# Side-chain swaps in a minibinder for a winged helix-turn-helix regulator

The target, a winged helix-turn-helix transcriptional regulator from Cyanophyceae, or possibly one domain of it: MSQADELTRCIAALADLFEVAQQSLGEAANLSKQECRVINVVGQSQSLIMREISERSGLSITNTTGIVEKLVKKGYLRRERSDEDRRIVRICLTPEGEKIYAMEVENYRKVSQAIMNALDEQEQQQMLRMMKKATRHLVEEKIRPQRSHL

The starting minibinder, 63 residues long: MSAEKQVKAGIILTPGDPETNKKFREYYEMYLDYKEEGDEKAIAKLQKKAKKLMVEYQKRQFQ

Modelled complex:
Amino acid sequence: MSQADELTRCIAALADLFEVAQQSLGEAANLSKQECRVINVVGQSQSLIMREISERSGLSITNTTGIVEKLVKKGYLRRERSDEDRRIVRICLTPEGEKIYAMEVENYRKVSQAIMNALDEQEQQQMLRMMKKATRHLVEEKIRPQRSHL
Amino acid sequence: MSAEKQVKAGIILTPGDPETNKKFREYYEMYLDYKEEGDEKAIAKLQKKAKKLMVEYQKRQFQ
Repeated sequence: MSQADELTRCIAALADLFEVAQQSLGEAANLSKQECRVINVVGQSQSLIMREISERSGLSITNTTGIVEKLVKKGYLRRERSDEDRRIVRICLTPEGEKIYAMEVENYRKVSQAIMNALDEQEQQQMLRMMKKATRHLVEEKIRPQRSHL
Repeated sequence: MSAEKQVKAGIILTPGDPETNKKFREYYEMYLDYKEEGDEKAIAKLQKKAKKLMVEYQKRQFQ
């Protein structure tokens, strides 16, 4: 059993906790998984155009447009047109959308806090340092293409 | 989602609601008993109860 296999098992177990929290929030708010994902993506920014939402959510532009339309009708998103160029439409959270986003953030924080509570102070610092290093390399920076060993 | 994962998540996610948290802890004890007995129907019902309790908890956060 490789260290990568062990890490995968840990990640999967933690991902299940995050998924339970988000699924229950979606059901409580009568929102689909994709609707919650779009709210989360928009909430991470002040405003986004449709293409940015599609790219960050991993949804097609067609699916994204339909989901945004539903969320506007439900009162969670709103459209803003530029006074200077009315062809530019930015999507923003409404106050009700911000409420959902805040609950999503709080659910992630509760799971993260439970993880930290399982560790002593030195372990917390080491884990945070290592996770920041990995996240910066793999997620915040562009990942280099793998060499052909496939 | 398995009953065990659902119940454990409930315990982790509701520390600020002691009544709800207590129910999840009681569900975990019931899960352990049903698992030892091999009562898969009771486990399936428990999973549904735990899921419903979590949804109700989240709804109270909106109100």

The site spans two helical stretches of the target, D16 to A29 and K99 to A114, and mixes nonpolar patches with polar and charged side chains. The binder meets it mainly through helices 1 and 3. All structures and outcomes here are computed predictions, and none comes from an assay. Each variant is built on the current lead, the best design so far, and compared with it.

## 1. Q6E+V55K+F62L

In helix 1, binder Q6 grazes target V20. In helix 3, V55 rests on target S24, E27 and A28, and F62 covers target L25, A28, A29, I100 and M103. How well does the design bind after Q6E+V55K+F62L?

About as well as before, by prediction, so the start remains the lead. K55 keeps only target A28 and L62 only target L25 and I100, without evident net cost.

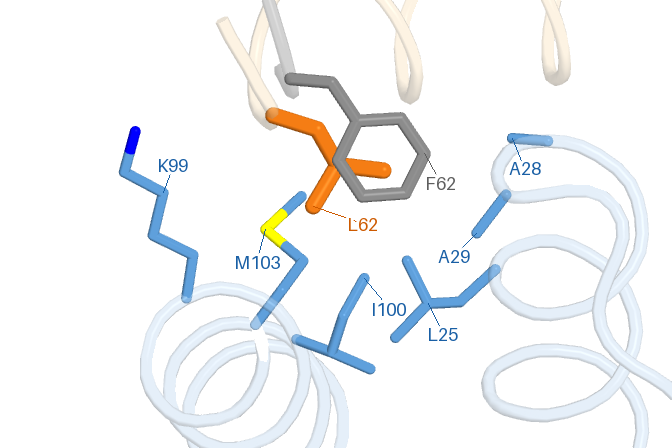
F62L, with the old side chain gray and the new one orange, beside target L25, I100 and M103 in blue. The close-ups each come from a single predicted structure, whose polar contacts are dashed; only those that persist from model to model count as bonds in the text.

## 2. K8T

Binder K8, in helix 1, has no lasting contact with the target. Is K8T harmful or helpful to the complex?

Neither: it is predicted to be roughly neutral, and the lead stands. T8 only brushes target L17, perhaps too lightly to matter.

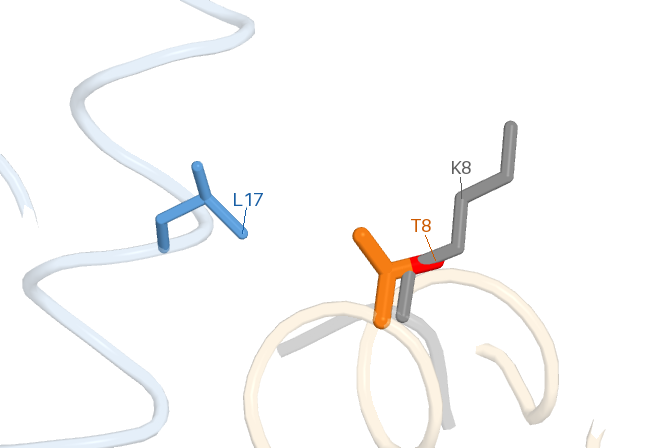
K8T beside target L17.

## 3. M1P+K51R+F62L

Binder M1, at the chain's tip, lies against target D16, E19 and V20. In helix 3, K51 forms a salt bridge with target E27, and F62 covers the nonpolar patch around target L25. Will the target be bound less tightly after M1P+K51R+F62L?

No, tighter binding is predicted, and all three swaps carry forward. P1 touches target V20, R51 keeps the salt bridge, and L62 reaches all of phenylalanine's partners. This variant alone cannot assign the credit.

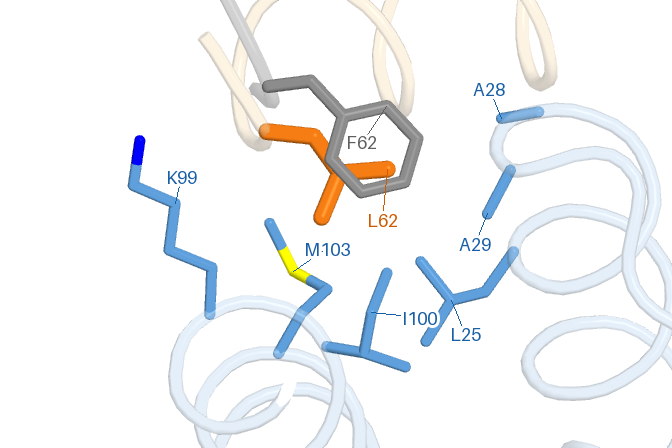
F62L among target L25, A28, A29, I100 and M103.

## 4. M54N

Binder M54, in helix 3, sits against target S24. How does the M54N variant bind compared with the current lead?

It is predicted to bind more tightly and becomes the lead. N54 only skims target V20 and S24, but binder P1 now reaches target Q23, and binder Q58 gains a hydrogen bond to target N107. A shorter side chain may let its neighbours settle better.

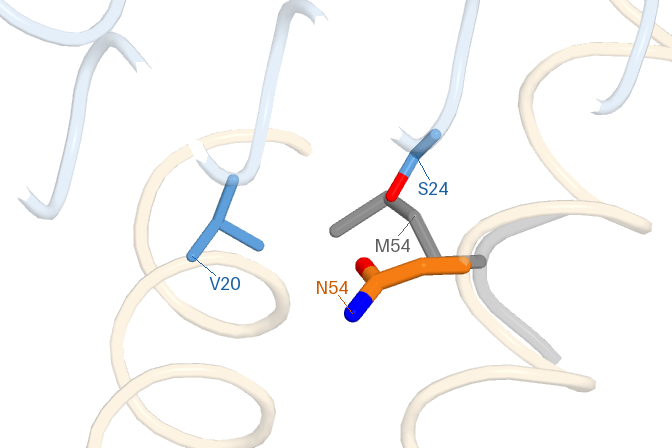
M54N near target V20 and S24.

## 5. K5R+A9L+Q58F

In helix 1, binder K5 touches target D16, and A9 touches target V20. In helix 3, Q58 lies on target S24 and L25 and hydrogen-bonds to N107. Does K5R+A9L+Q58F weaken or strengthen binding?

It greatly weakens predicted binding and is dropped. The binder shifts, R5 and L9 find no stable partners, and F58 meets target M103 but loses the hydrogen bond. Added bulk or the missing bond could be responsible.

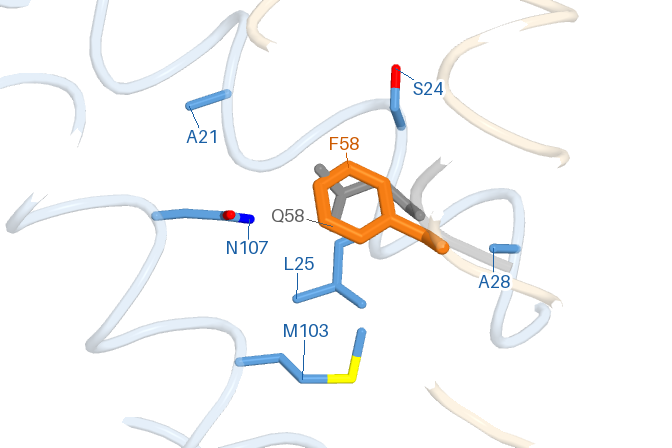
Q58F near target S24, L25, M103 and N107.

## 6. K8T

In the current lead, binder K8 grazes target L17. Does K8T improve the fit at this interface?

Yes, modelled binding improves, and T8 is kept. It settles against target L17, while binder I12 trades that residue for target K110. Binder L62 gains contact with target A28 and a backbone hydrogen bond to K99. Threonine's methyl group plausibly suits a leucine neighbour, though the neutral result in variant 2 suggests that the benefit depends on the intervening swaps.

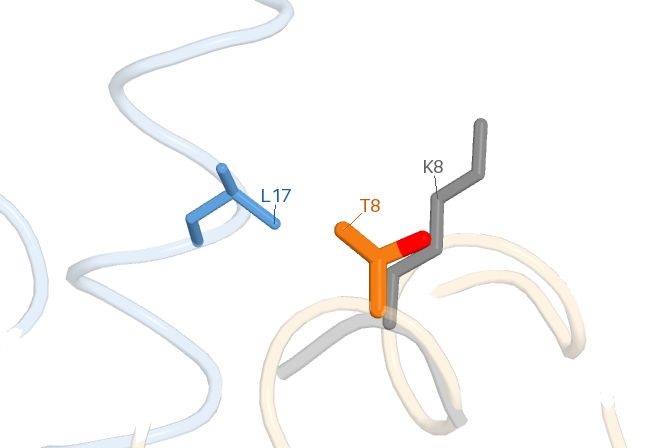
K8T next to target L17.

## 7. L13I

Binder L13, in helix 1, nestles against target A21, N107 and K110, with a backbone hydrogen bond to K110. How well does the design bind after L13I?

Less well, by prediction, so leucine stays. I13 keeps the same partners, but binder I12 loses target K110 and binder L62 loses its bond to target K99. Branching closer to the backbone may disturb how the binder sits.

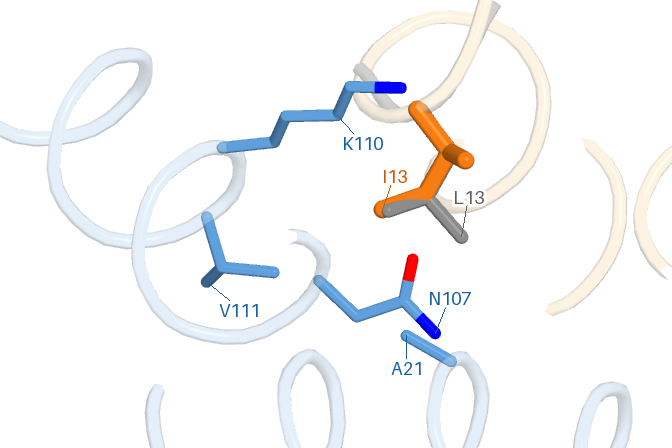
L13I among target A21, N107, K110 and V111.

## 8. P1D+K5Q+I12W

Binder P1 touches target E19, V20 and Q23, and K5 touches target D16. I12, in helix 1, lies on target K110, V111 and A114. Is P1D+K5Q+I12W harmful or helpful?

It is predicted to be very harmful and is set aside. D1 keeps only target V20, Q5 hydrogen-bonds to target D16, and W12 leaves target K110 while adding L14, L17 and I115. Tryptophan may be too bulky, or aspartate may be repelled by nearby target acids.

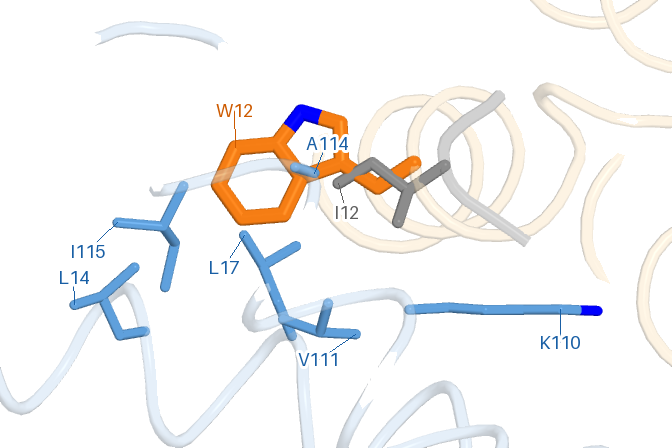
I12W among target L14, L17, K110, V111, A114 and I115.

## 9. K5Q+L62P+Q63F

Binder K5 touches target D16, L62 covers the patch around target L25, and the terminal Q63 brushes target K99. Will the target be bound less tightly after K5Q+L62P+Q63F?

Yes, far less tightly by prediction, and the lead holds. No reliable binding arrangement emerges. Proline lacks the backbone NH that a helix uses and may disrupt the end of helix 3, though its effect is not isolated.

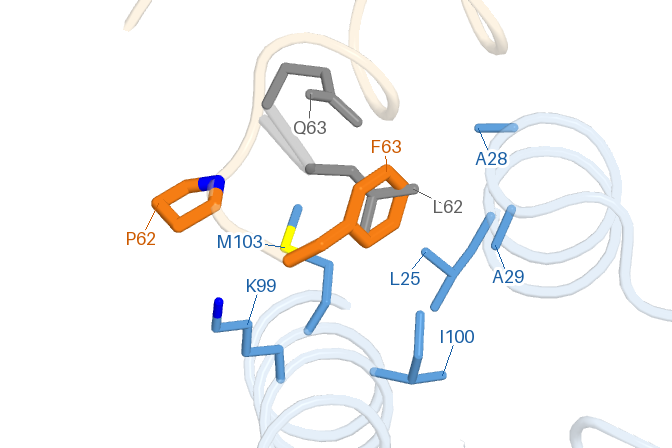
L62P+Q63F near target L25, K99, I100 and M103.

## 10. L62F

Binder L62 contacts target L25, A28, A29, I100 and M103, with a backbone hydrogen bond to K99. How does the L62F variant compare with the current lead?

It is predicted to bind more weakly, so L62 stays. F62 keeps all these contacts, which leaves the difference unexplained.

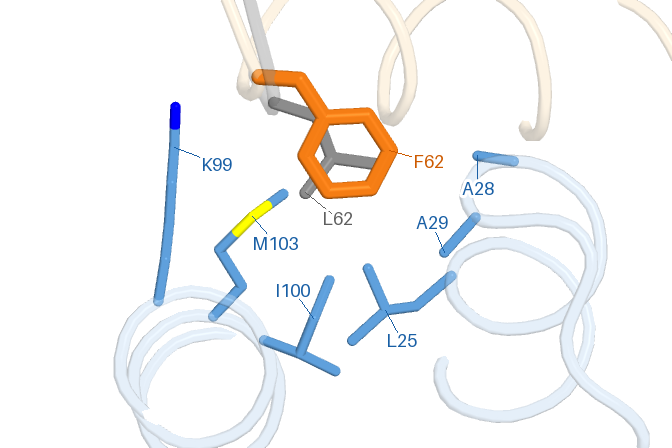
L62F among target L25, A28, A29, K99, I100 and M103.

## 11. V55L

Binder V55 rests on target E27 and A28. Does V55L weaken or strengthen binding?

It sharply weakens computed binding and is discarded. L55 has the same partners, but binder L62 loses its backbone bond to target K99. The longer side chain may nudge helix 3 away, although length alone is not the answer: variant 1 tolerates lysine here alongside other swaps.

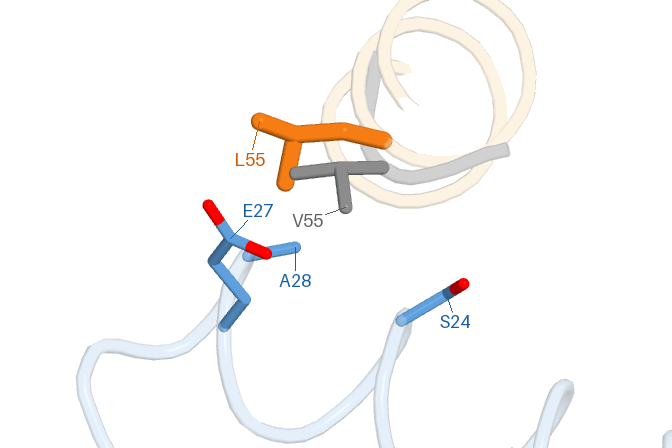
V55L beside target S24, E27 and A28.

## 12. L62Q

Binder L62 sits in the patch lined by target L25, I100 and M103. Does L62Q improve the fit?

No, predicted binding becomes much worse, and leucine remains. The variant cannot be placed on the target with confidence. A polar amide is probably costly to bury among these nonpolar side chains.

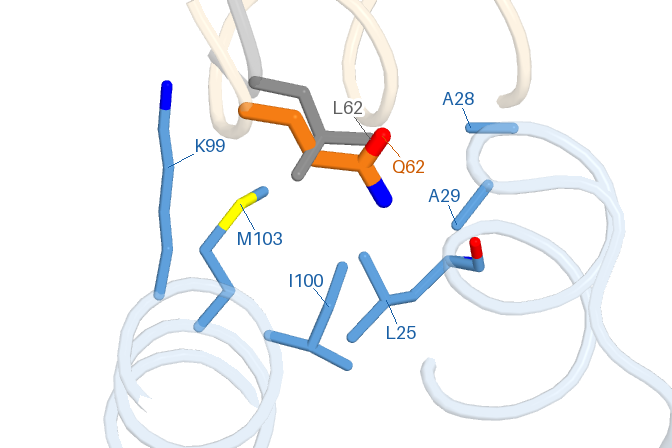
L62Q laid onto the current lead's pose, near target L25, I100 and M103.

## 13. Q58I

Binder Q58 lies on target S24 and L25 and hydrogen-bonds to N107. How well does the design bind after Q58I?

It is expected to bind far less well, so Q58 stays. The variant's placement is too uncertain to give contacts. Isoleucine cannot make the side-chain hydrogen bond, which may be part of the cost.

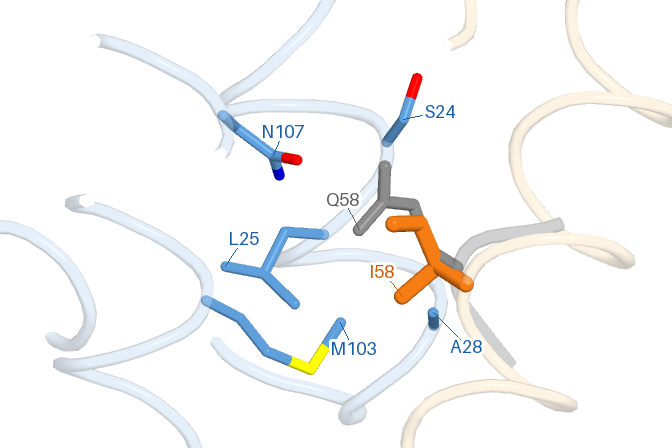
Q58I laid onto the current lead's pose, near target S24, L25 and N107.

## 14. P1M

Binder P1 touches target E19, V20 and Q23. Is P1M harmful or helpful?

Neither: the prediction is about the same, and P1 stays. M1 trades target Q23 for D16, suggesting that either side chain can find a resting place here.

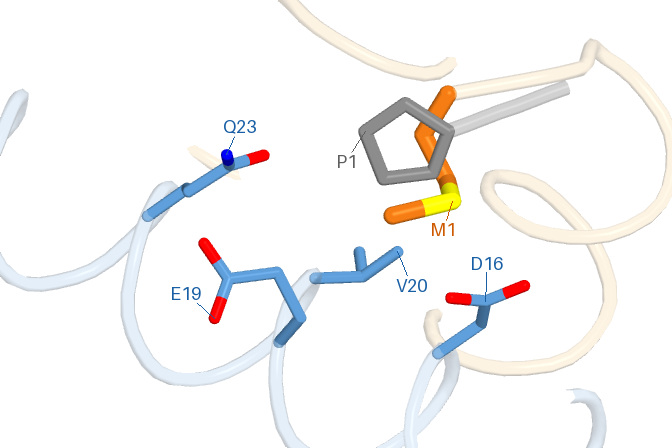
P1M near target D16, E19, V20 and Q23.

## 15. K5A+K23A+K59R

Binder K5 touches target D16, binder K23 in helix 2 has no regular target partner, and binder K59 in helix 3 leans on target A28. Will the target be bound less tightly after K5A+K23A+K59R?

No, the prediction is tighter binding, and this variant takes the lead. A5 just skims target D16, L17 and V20, A23 still has no partner, and R59 keeps target A28. Binder Y57 loses its hydrogen bond to target K110. These contacts do not explain the gain.

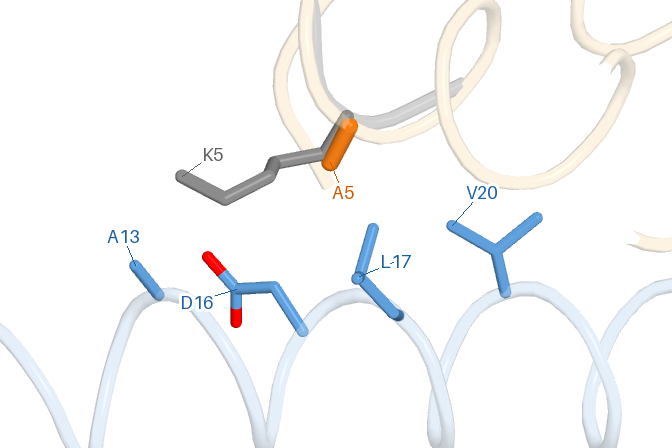
K5A near target A13, D16, L17 and V20.

## 16. T8M+Q58L+R59L

Binder T8 touches target L17, Q58 bridges target S24, L25 and N107, and R59 touches target A28. Does T8M+Q58L+R59L improve the fit?

No, modelled binding worsens greatly, and the lead is unchanged. The new side chains keep their packing partners, but the hydrogen bond to target N107 disappears, and binder L62 slips off target L25. The result fits a preference for glutamine at position 58, though the other swaps may contribute.

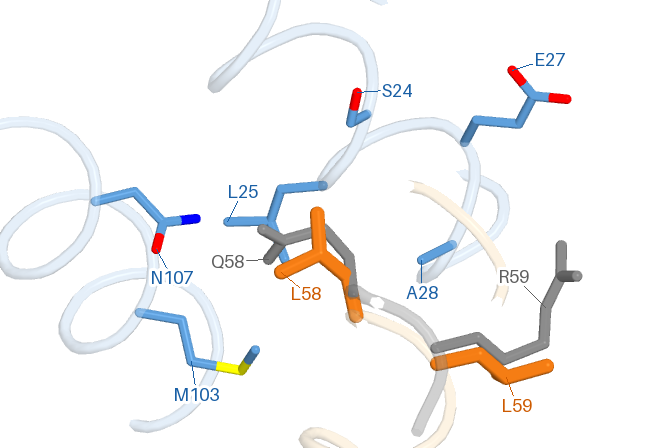
Q58L+R59L near target S24, L25, A28 and N107.

## The final design and what the target favors

The best design is variant 15, predicted to bind far better than the start, with a confidently modelled interface. It carries M1P+K5A+K8T+K23A+K51R+M54N+K59R+F62L.

Its sequence: PSAEAQVTAGIILTPGDPETNKAFREYYEMYLDYKEEGDEKAIAKLQKKARKLNVEYQRRQLQ

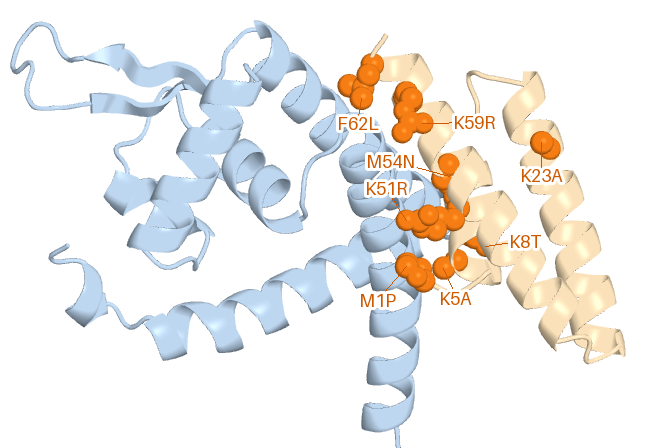
The final complex, with the target pale blue, the binder pale orange and side chains that differ from the start as orange spheres.

On binder helix 1, the predictions favor modestly sized packing groups: T8 on target L17, A9 on target V20, I12 on target V111 and A114, and L13 among target A21, N107 and K110. Position 1 accepts proline or methionine.

On helix 3, they favor leucine at 62 in the nonpolar patch around target L25, glutamine at 58 reaching target N107, valine at 55 against target E27 and A28, and asparagine over methionine at 54. A positive side chain at 51 pairs with target E27. Binder A5, A23, R51 and R59 belong to favorable combinations, but their individual value is unknown.

The predictions argue against isoleucine at 13, leucine at 55, nonpolar replacements at 58, and glutamine or, less severely, phenylalanine at 62. Bulkier residues at 9 or 12 and proline at 62 are also suspect, though they appear only alongside other swaps.